Student: How can an antibody hold a surface where greasy methionines lie among acidic loops and arginines? The target is a copper-binding protein from Balneolales.

Target sequence: MTHNRLLPLLLFAFLPFSFASCGEKEPAAADEVYEVRGRYLSTDMRGESISVVHETIPDVMNAMRMSLRIDDPTVSDGLQTGDVIRFDMVRTEAGWYARNIEVLPPETELDLPENLQDVGLPQ

Starting antibody Fv: VH: EVQLVESGGGLVQPGGSLRLSCATSGFDFDSYSESWVRQPPGKALEWLGFILSEFFLGTTEYSASVKGRFSISRDNSQSILYLQMNTLRAEDSATYYCARSYFPSTIIDYWGQGTSVTVSS VL: DIVMTQSPSSLAVSAGEKVTMSCKSSQSLYISRNKKSFLAWYQQKPGQSPKLLIYWDSTRYSGVPDRFTGSGSGTDFTLTINGVQAEDLAVYYCKQDLYPYTFGGGTKLELK

Tutor: It has to cover the nonpolar parts while leaving charged groups a partner or access to water. The structures and outcomes here are all computed, by comparing predicted interfaces, and none is measured. Binder residues carry VH or VL and are numbered sequentially along each chain; unlabelled residues are the target's. Each round starts from the best design so far, the template.

Student: Round 1 changes VH Leu52, which rests against target Met64. What is the expected affinity change for L52M?

Tutor: A decrease, so the template stays. No reliable pose emerges to explain it, though flexible methionine may fill that space less well than branched leucine.

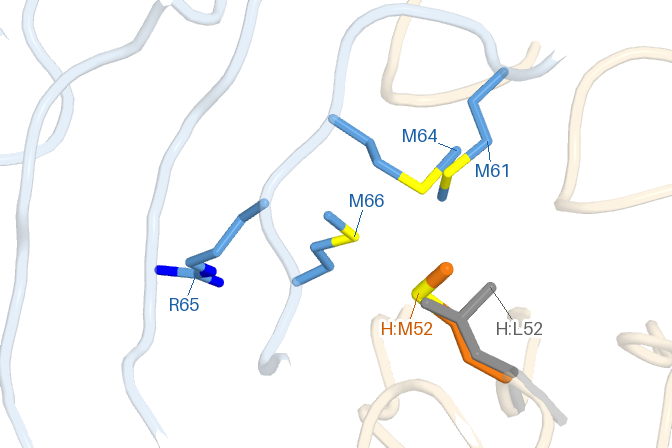
VH L52M overlaid on the template's pose, with the old side chain gray, the new one orange, and target Met61, Met64, Arg65 and Met66 blue. Only one of the repeated predictions is pictured each time, with dashes for its possible hydrogen bonds; the description keeps to bonds found in a majority of the models.

Student: Round 2 combines VH F56D, L57Y and Y102N. The phenylalanine touches Met61, Met66, Leu68 and Trp96, the leucine touches Ser67 and Arg69, and the tyrosine has no lasting partner. What's the binding verdict?

Tutor: Unfavorable: much weaker predicted binding, and the pose is uncertain. Putting a carboxylate into a hydrophobic patch is a plausible cause, but the swaps aren't separated.

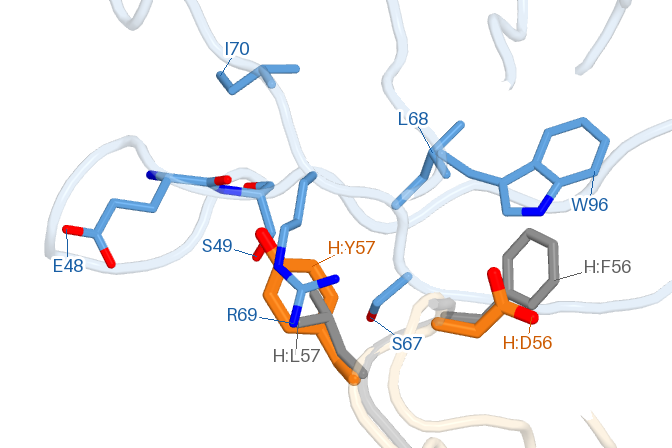
VH F56D and L57Y overlaid on the template's pose, near target Ser67, Leu68, Arg69 and Trp96.

Student: In round 3, could VL I31E cost the binder some grip? The isoleucine lies against Thr56.

Tutor: No, the predicted grip tightens greatly, and this becomes the template. Glutamate still touches Thr56, VH Thr60 gains a backbone hydrogen bond to Arg65, and VH Phe56 loses Trp96. A polar residue may suit this spot, but it also sits near the like charge of Asp111, so the contacts don't fully explain the gain.

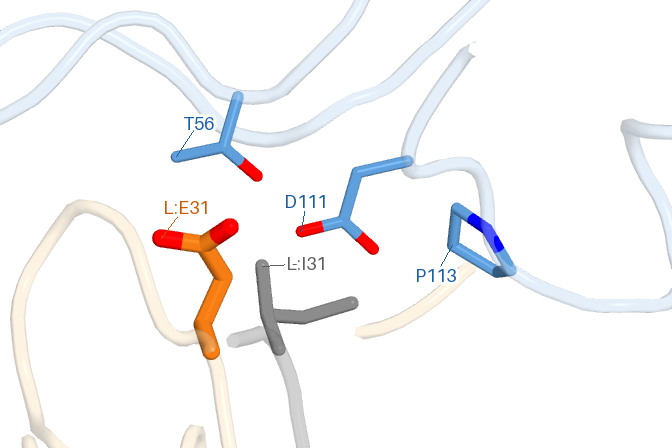
VL I31E with target Thr56, Asp111 and Pro113.

Student: Round 4 is VL R33W. The arginine, though near Arg37, forms a salt bridge with Glu55, bonds to the Thr56 backbone and touches Pro58. How is affinity expected to change?

Tutor: It falls sharply. Tryptophan keeps only Pro58, and VL Ser32 loses its hydrogen bond to Asp111. An aromatic ring apparently cannot replace arginine's charge and hydrogen bonding on this acidic loop.

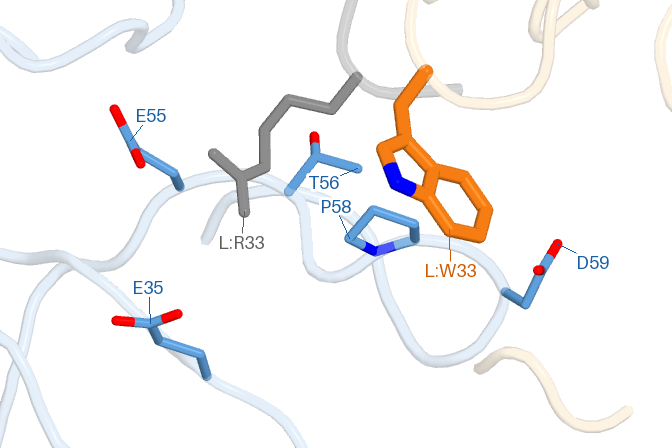
VL R33W with target Glu55, Thr56 and Pro58.

Student: Round 5 makes VL E31D, S32G and L98I, where the old residues meet Thr56, Asp111 and Pro113, respectively. What's the verdict?

Tutor: Unfavorable: weaker modelled binding. Aspartate hydrogen-bonds to Thr56 and isoleucine keeps Pro113, but glycine loses the Asp111 bond and VL Pro100 leaves Asn115. The missing serine hydroxyl may matter, though any of the three could contribute.

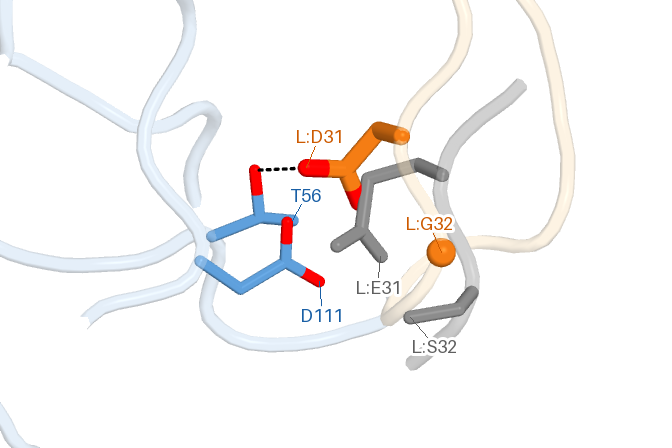
VL E31D and S32G with target Thr56 and Asp111.

Student: Round 6 joins VH F56V with VL Q27K and L98N. The phenylalanine covers Met61, Met66 and Leu68, the glutamine grazes Glu114, and the leucine touches Pro113. Could these cost some grip?

Tutor: Yes, the predicted grip loosens greatly. The binder shifts, and valine reaches Met66 and Trp96 but misses Met61 and Leu68. Lysine pairs with Glu114, asparagine only skims Asn62 and Pro113, and VH Glu54 loses its bonds to Arg69. The new salt bridge seemingly cannot offset these losses.

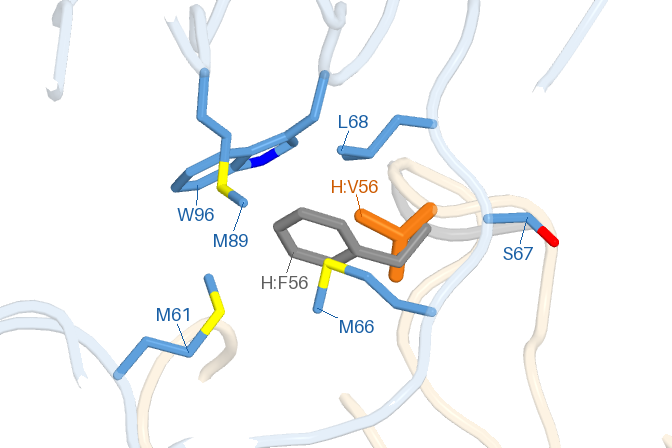
VH F56V with target Met61, Met66, Leu68 and Trp96.

Student: Round 7 has VH L52F at the Met64 contact, VH F56K at the hydrophobic patch, and VL R33P at the Glu55 salt bridge. What is the expected affinity change?

Tutor: A large decrease, with no dependable pose. Lysine may bury a charge, proline cannot pair with Glu55, and phenylalanine adds bulk, so there are several suspects.

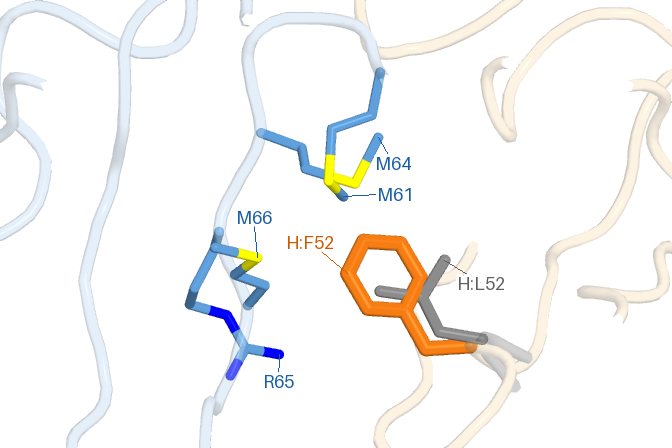
VH L52F overlaid on the template's pose, near target Met61, Met64 and Met66.

Student: Round 8 brings VH L57I, VH F103L and VL Y101W. The leucine lies along Ser67 and Arg69, the phenylalanine brushes Val60, and the tyrosine makes no regular contact. What's the binding verdict?

Tutor: Unfavorable: much weaker computed binding. VH Ile57 adds Leu68 and VH Leu103 settles on Val60, while the tryptophan finds no partner. However, the binder moves, pulling VH Thr59 off Arg65 and Met66 and breaking the VH Thr60 bond. The added contacts probably come at the expense of the fit along that strand.

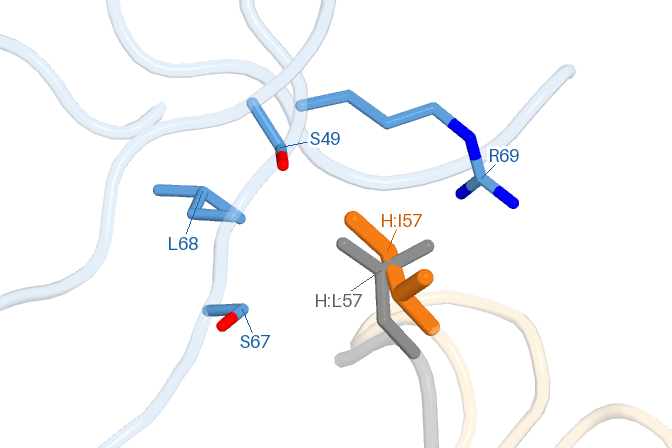
VH L57I with target Ser49, Ser67, Leu68 and Arg69.

Student: In round 9, could VL N34Q loosen the hold? The asparagine rests on Pro58.

Tutor: No, the modelled hold tightens, making this the template. Glutamine keeps Pro58 and hydrogen-bonds to both the backbone and side chain of Asp59, probably because its extra methylene brings the amide within reach. Nearby, VL Glu31 gains a hydrogen bond to Thr56.

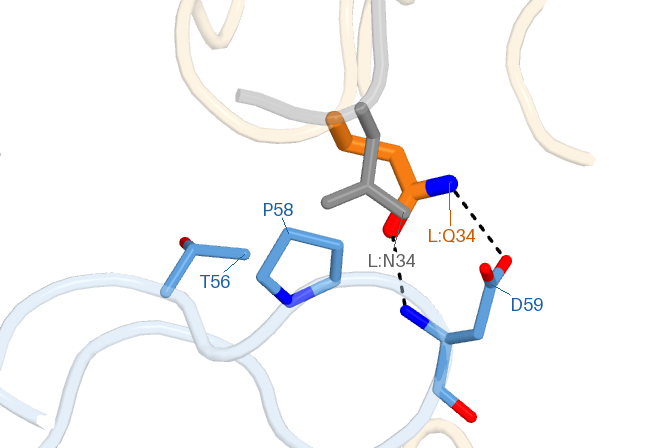
VL N34Q with target Thr56, Pro58 and Asp59.

Student: Round 10 is VL T59N, at a threonine with no consistent target contact. What affinity change is expected?

Tutor: None to speak of, so the template stays. Asparagine doesn't engage the target either, which is probably why.

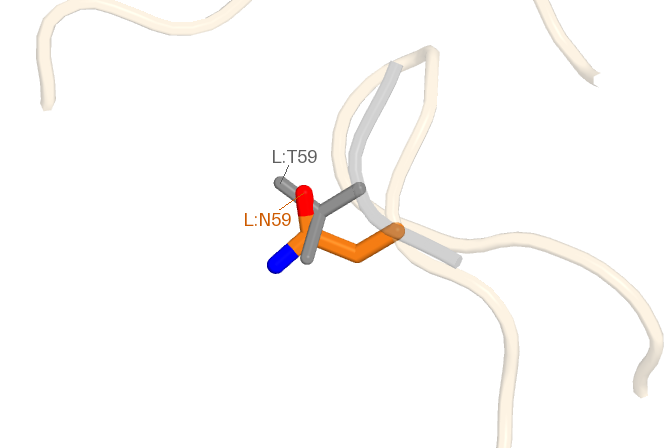
VL T59N, with no target residue close enough to draw.

Student: Round 11 is VH T106S. The threonine both hydrogen-bonds to Asn62 and nestles against it. What's the verdict?

Tutor: Unfavorable: weaker predicted binding. Serine keeps the hydrogen bond but loses the packing, suggesting that threonine's methyl group does useful work.

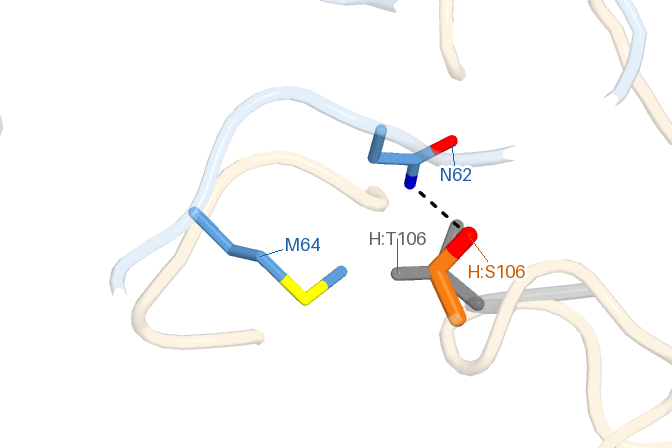
VH T106S with target Asn62 and Met64.

Student: Round 12 combines VH F56D with VL S32T and F38R. The old residues meet the hydrophobic patch, Asp111 and Asn62, respectively. Could the binder lose grip?

Tutor: Yes, the computed grip loosens greatly, and the pose is unresolved. Charge in the patch is again a suspect, but so is losing the ring against Asn62.

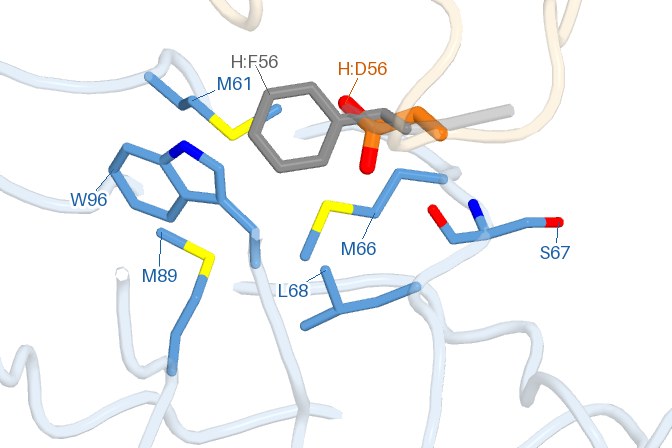
VH F56D overlaid on the template's pose, near target Met61, Met66, Leu68 and Trp96.

Student: Round 13 changes VH Phe27, which has no stable contact with the target. What is the expected affinity change for F27L?

Tutor: A large decrease. Leucine makes no steady contact either, yet the binder repositions. VH Asp30 gains a salt bridge to Arg91, while VH Glu54 loses its bridge to Arg69 and VH Thr59 leaves Arg65 and Met66. The effect looks indirect: the ring may brace the binding loops from within.

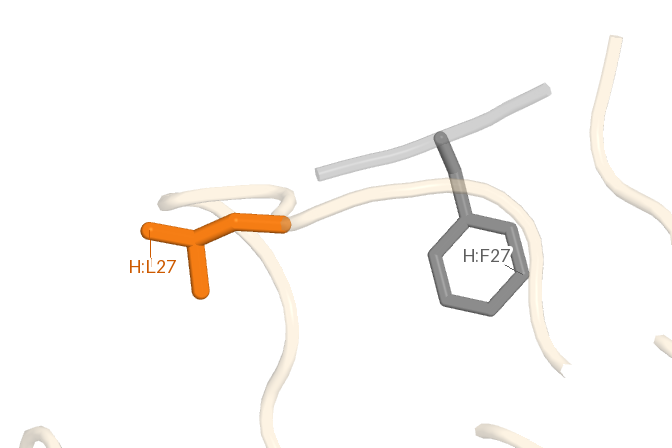
VH F27L, with the old binder overlaid on the new pose and no target residue in range.

Student: Round 14 makes VH R100H with VL Q34K and D97G. The arginine has no steady target partner, the glutamine holds Pro58 and Asp59, and the aspartate's backbone bonds to Asn62. What's the binding verdict?

Tutor: Unfavorable: much weaker predicted binding. Lysine trades glutamine's contacts for a salt bridge to Asp59, glycine keeps the backbone bond, and histidine stays unengaged. The pose changes, and VH Thr59 and VH Thr60 lose Arg65. Either the lost amide bonds or altered loop support could be responsible.

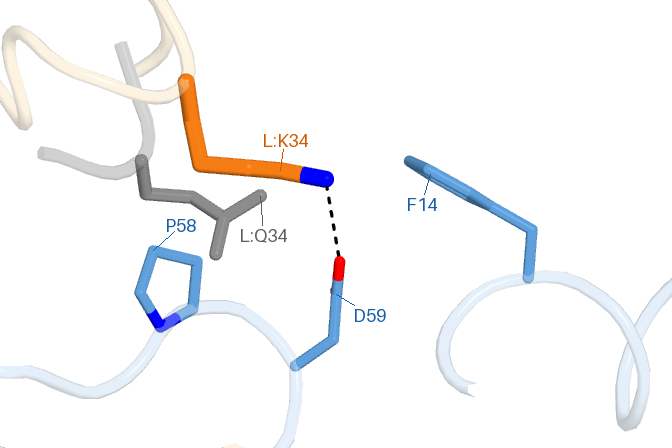
VL Q34K near target Pro58 and Asp59, with the old binder overlaid on the new pose.

Student: Round 15 combines VH Y102F, VH S105G and VL T59N. Only the serine reaches the target, lightly brushing Val60, Met61, Asn62 and Met64. Could these cost some grip?

Tutor: No, the predicted grip tightens, and all three enter the template. None of the new residues steadily touches the target. VL Asp1 gains a hydrogen bond to Asn115, while VL Tyr99 loses one there and VH Thr106 loses its bond to Asn62. That doesn't explain the gain. Since VL T59N alone is neutral, the VH swaps may help their loop settle.

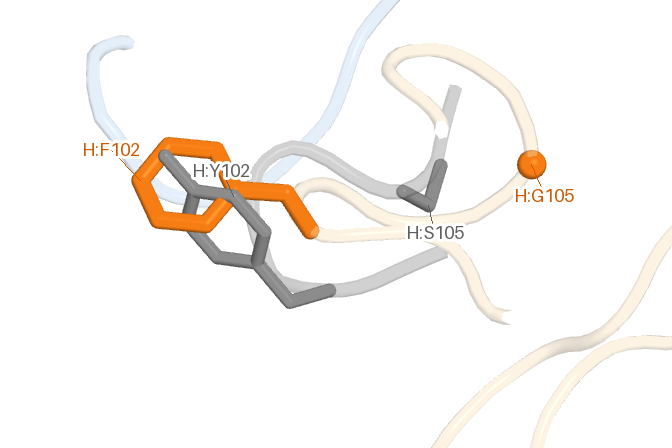
VH S105G and Y102F, with the old binder overlaid on the new pose and no target residue in range.

Student: Round 16 joins VH F55V with VL Y99Q and Y101H. The phenylalanine touches Arg91 and Trp96, VL Tyr99 touches Asn115 and Leu116, and VL Tyr101 grazes Met64. What is the expected affinity change?

Tutor: None to speak of, and the template stays. Valine keeps Trp96, glutamine's backbone bonds to Asn115, and histidine has no regular contact. Despite some losses elsewhere, these three rings seem replaceable, unless opposing effects cancel.

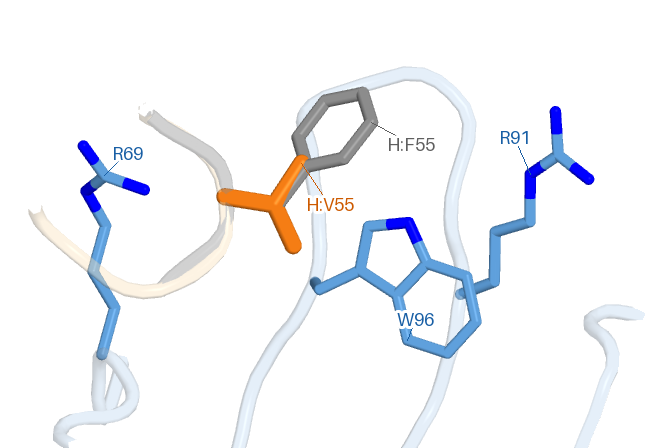
VH F55V with target Arg69, Arg91 and Trp96.

Student: Round 17 is VH L52F alone, at the leucine against Met64. What's the verdict?

Tutor: Unfavorable: much weaker modelled binding. The ring reaches both Met64 and Met66, but the binder is displaced. VH Phe55 trades its packing on Trp96 for backbone bonds, the VH Glu54 salt bridge breaks, and VH Thr59 leaves Arg65. With methionine also losing here, leucine's compact, branched shape seems to matter.

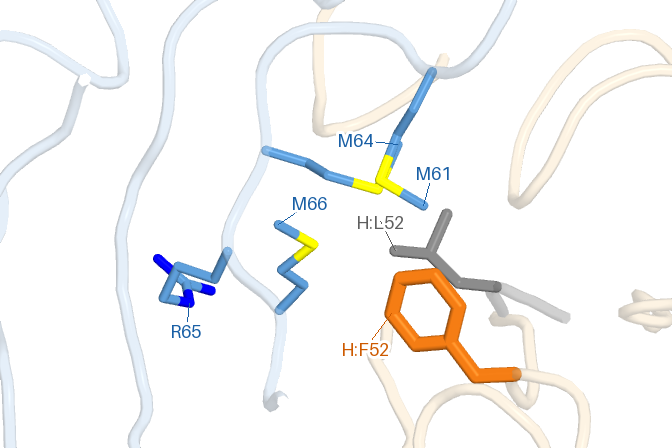
VH L52F with target Met61, Met64, Arg65 and Met66.

Student: Which design comes out best overall?

Tutor: The round 15 template, carrying VH Y102F and S105G with VL I31E, N34Q and T59N. It is predicted to bind far better than the start, with a confidently modelled interface.

Final sequence: VH: EVQLVESGGGLVQPGGSLRLSCATSGFDFDSYSESWVRQPPGKALEWLGFILSEFFLGTTEYSASVKGRFSISRDNSQSILYLQMNTLRAEDSATYYCARSFFPGTIIDYWGQGTSVTVSS VL: DIVMTQSPSSLAVSAGEKVTMSCKSSQSLYESRQKKSFLAWYQQKPGQSPKLLIYWDSNRYSGVPDRFTGSGSGTDFTLTINGVQAEDLAVYYCKQDLYPYTFGGGTKLELK

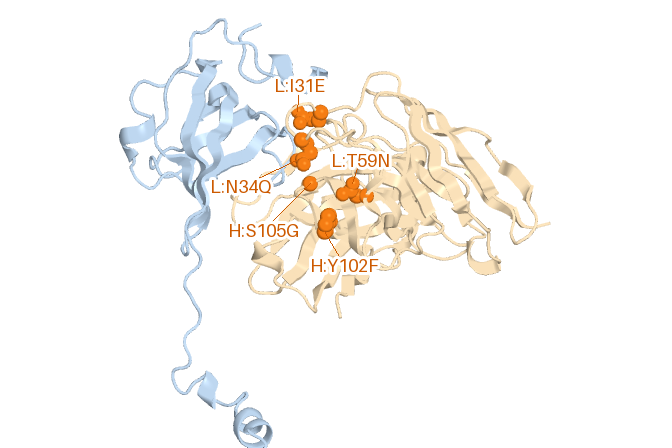
The final complex, with the target pale blue, the binder pale orange and the changed side chains as orange spheres.

Student: So what does this target want from a binder?

Tutor: The predictions favor a closely fitted hydrophobic center: VH Leu52 on Met64, and VH Phe56 over Met61, Met66, Leu68 and Trp96. Every charged or smaller replacement for that phenylalanine fares badly, though always alongside other swaps. Beside this center, VH Glu54 and VH Glu61 pair with Arg69 and Arg65, while VH Thr59 and VH Thr60 hydrogen-bond along the strand.

Around the acidic loops, they favor polar side chains with the reach to engage: VL Glu31 at Thr56, VL Ser32 at Asp111, VL Arg33 at Glu55 and VL Gln34 at Asp59. Against Asn62, they prefer VH Thr106 to serine.

They argue against methionine or phenylalanine at VH 52, tryptophan at VL 33, and trimming VH Phe27 to leucine, even though it lies outside the contact surface. Be wary of new contacts that come with a displaced binder, since every variant with a shifted pose is predicted to bind much more weakly.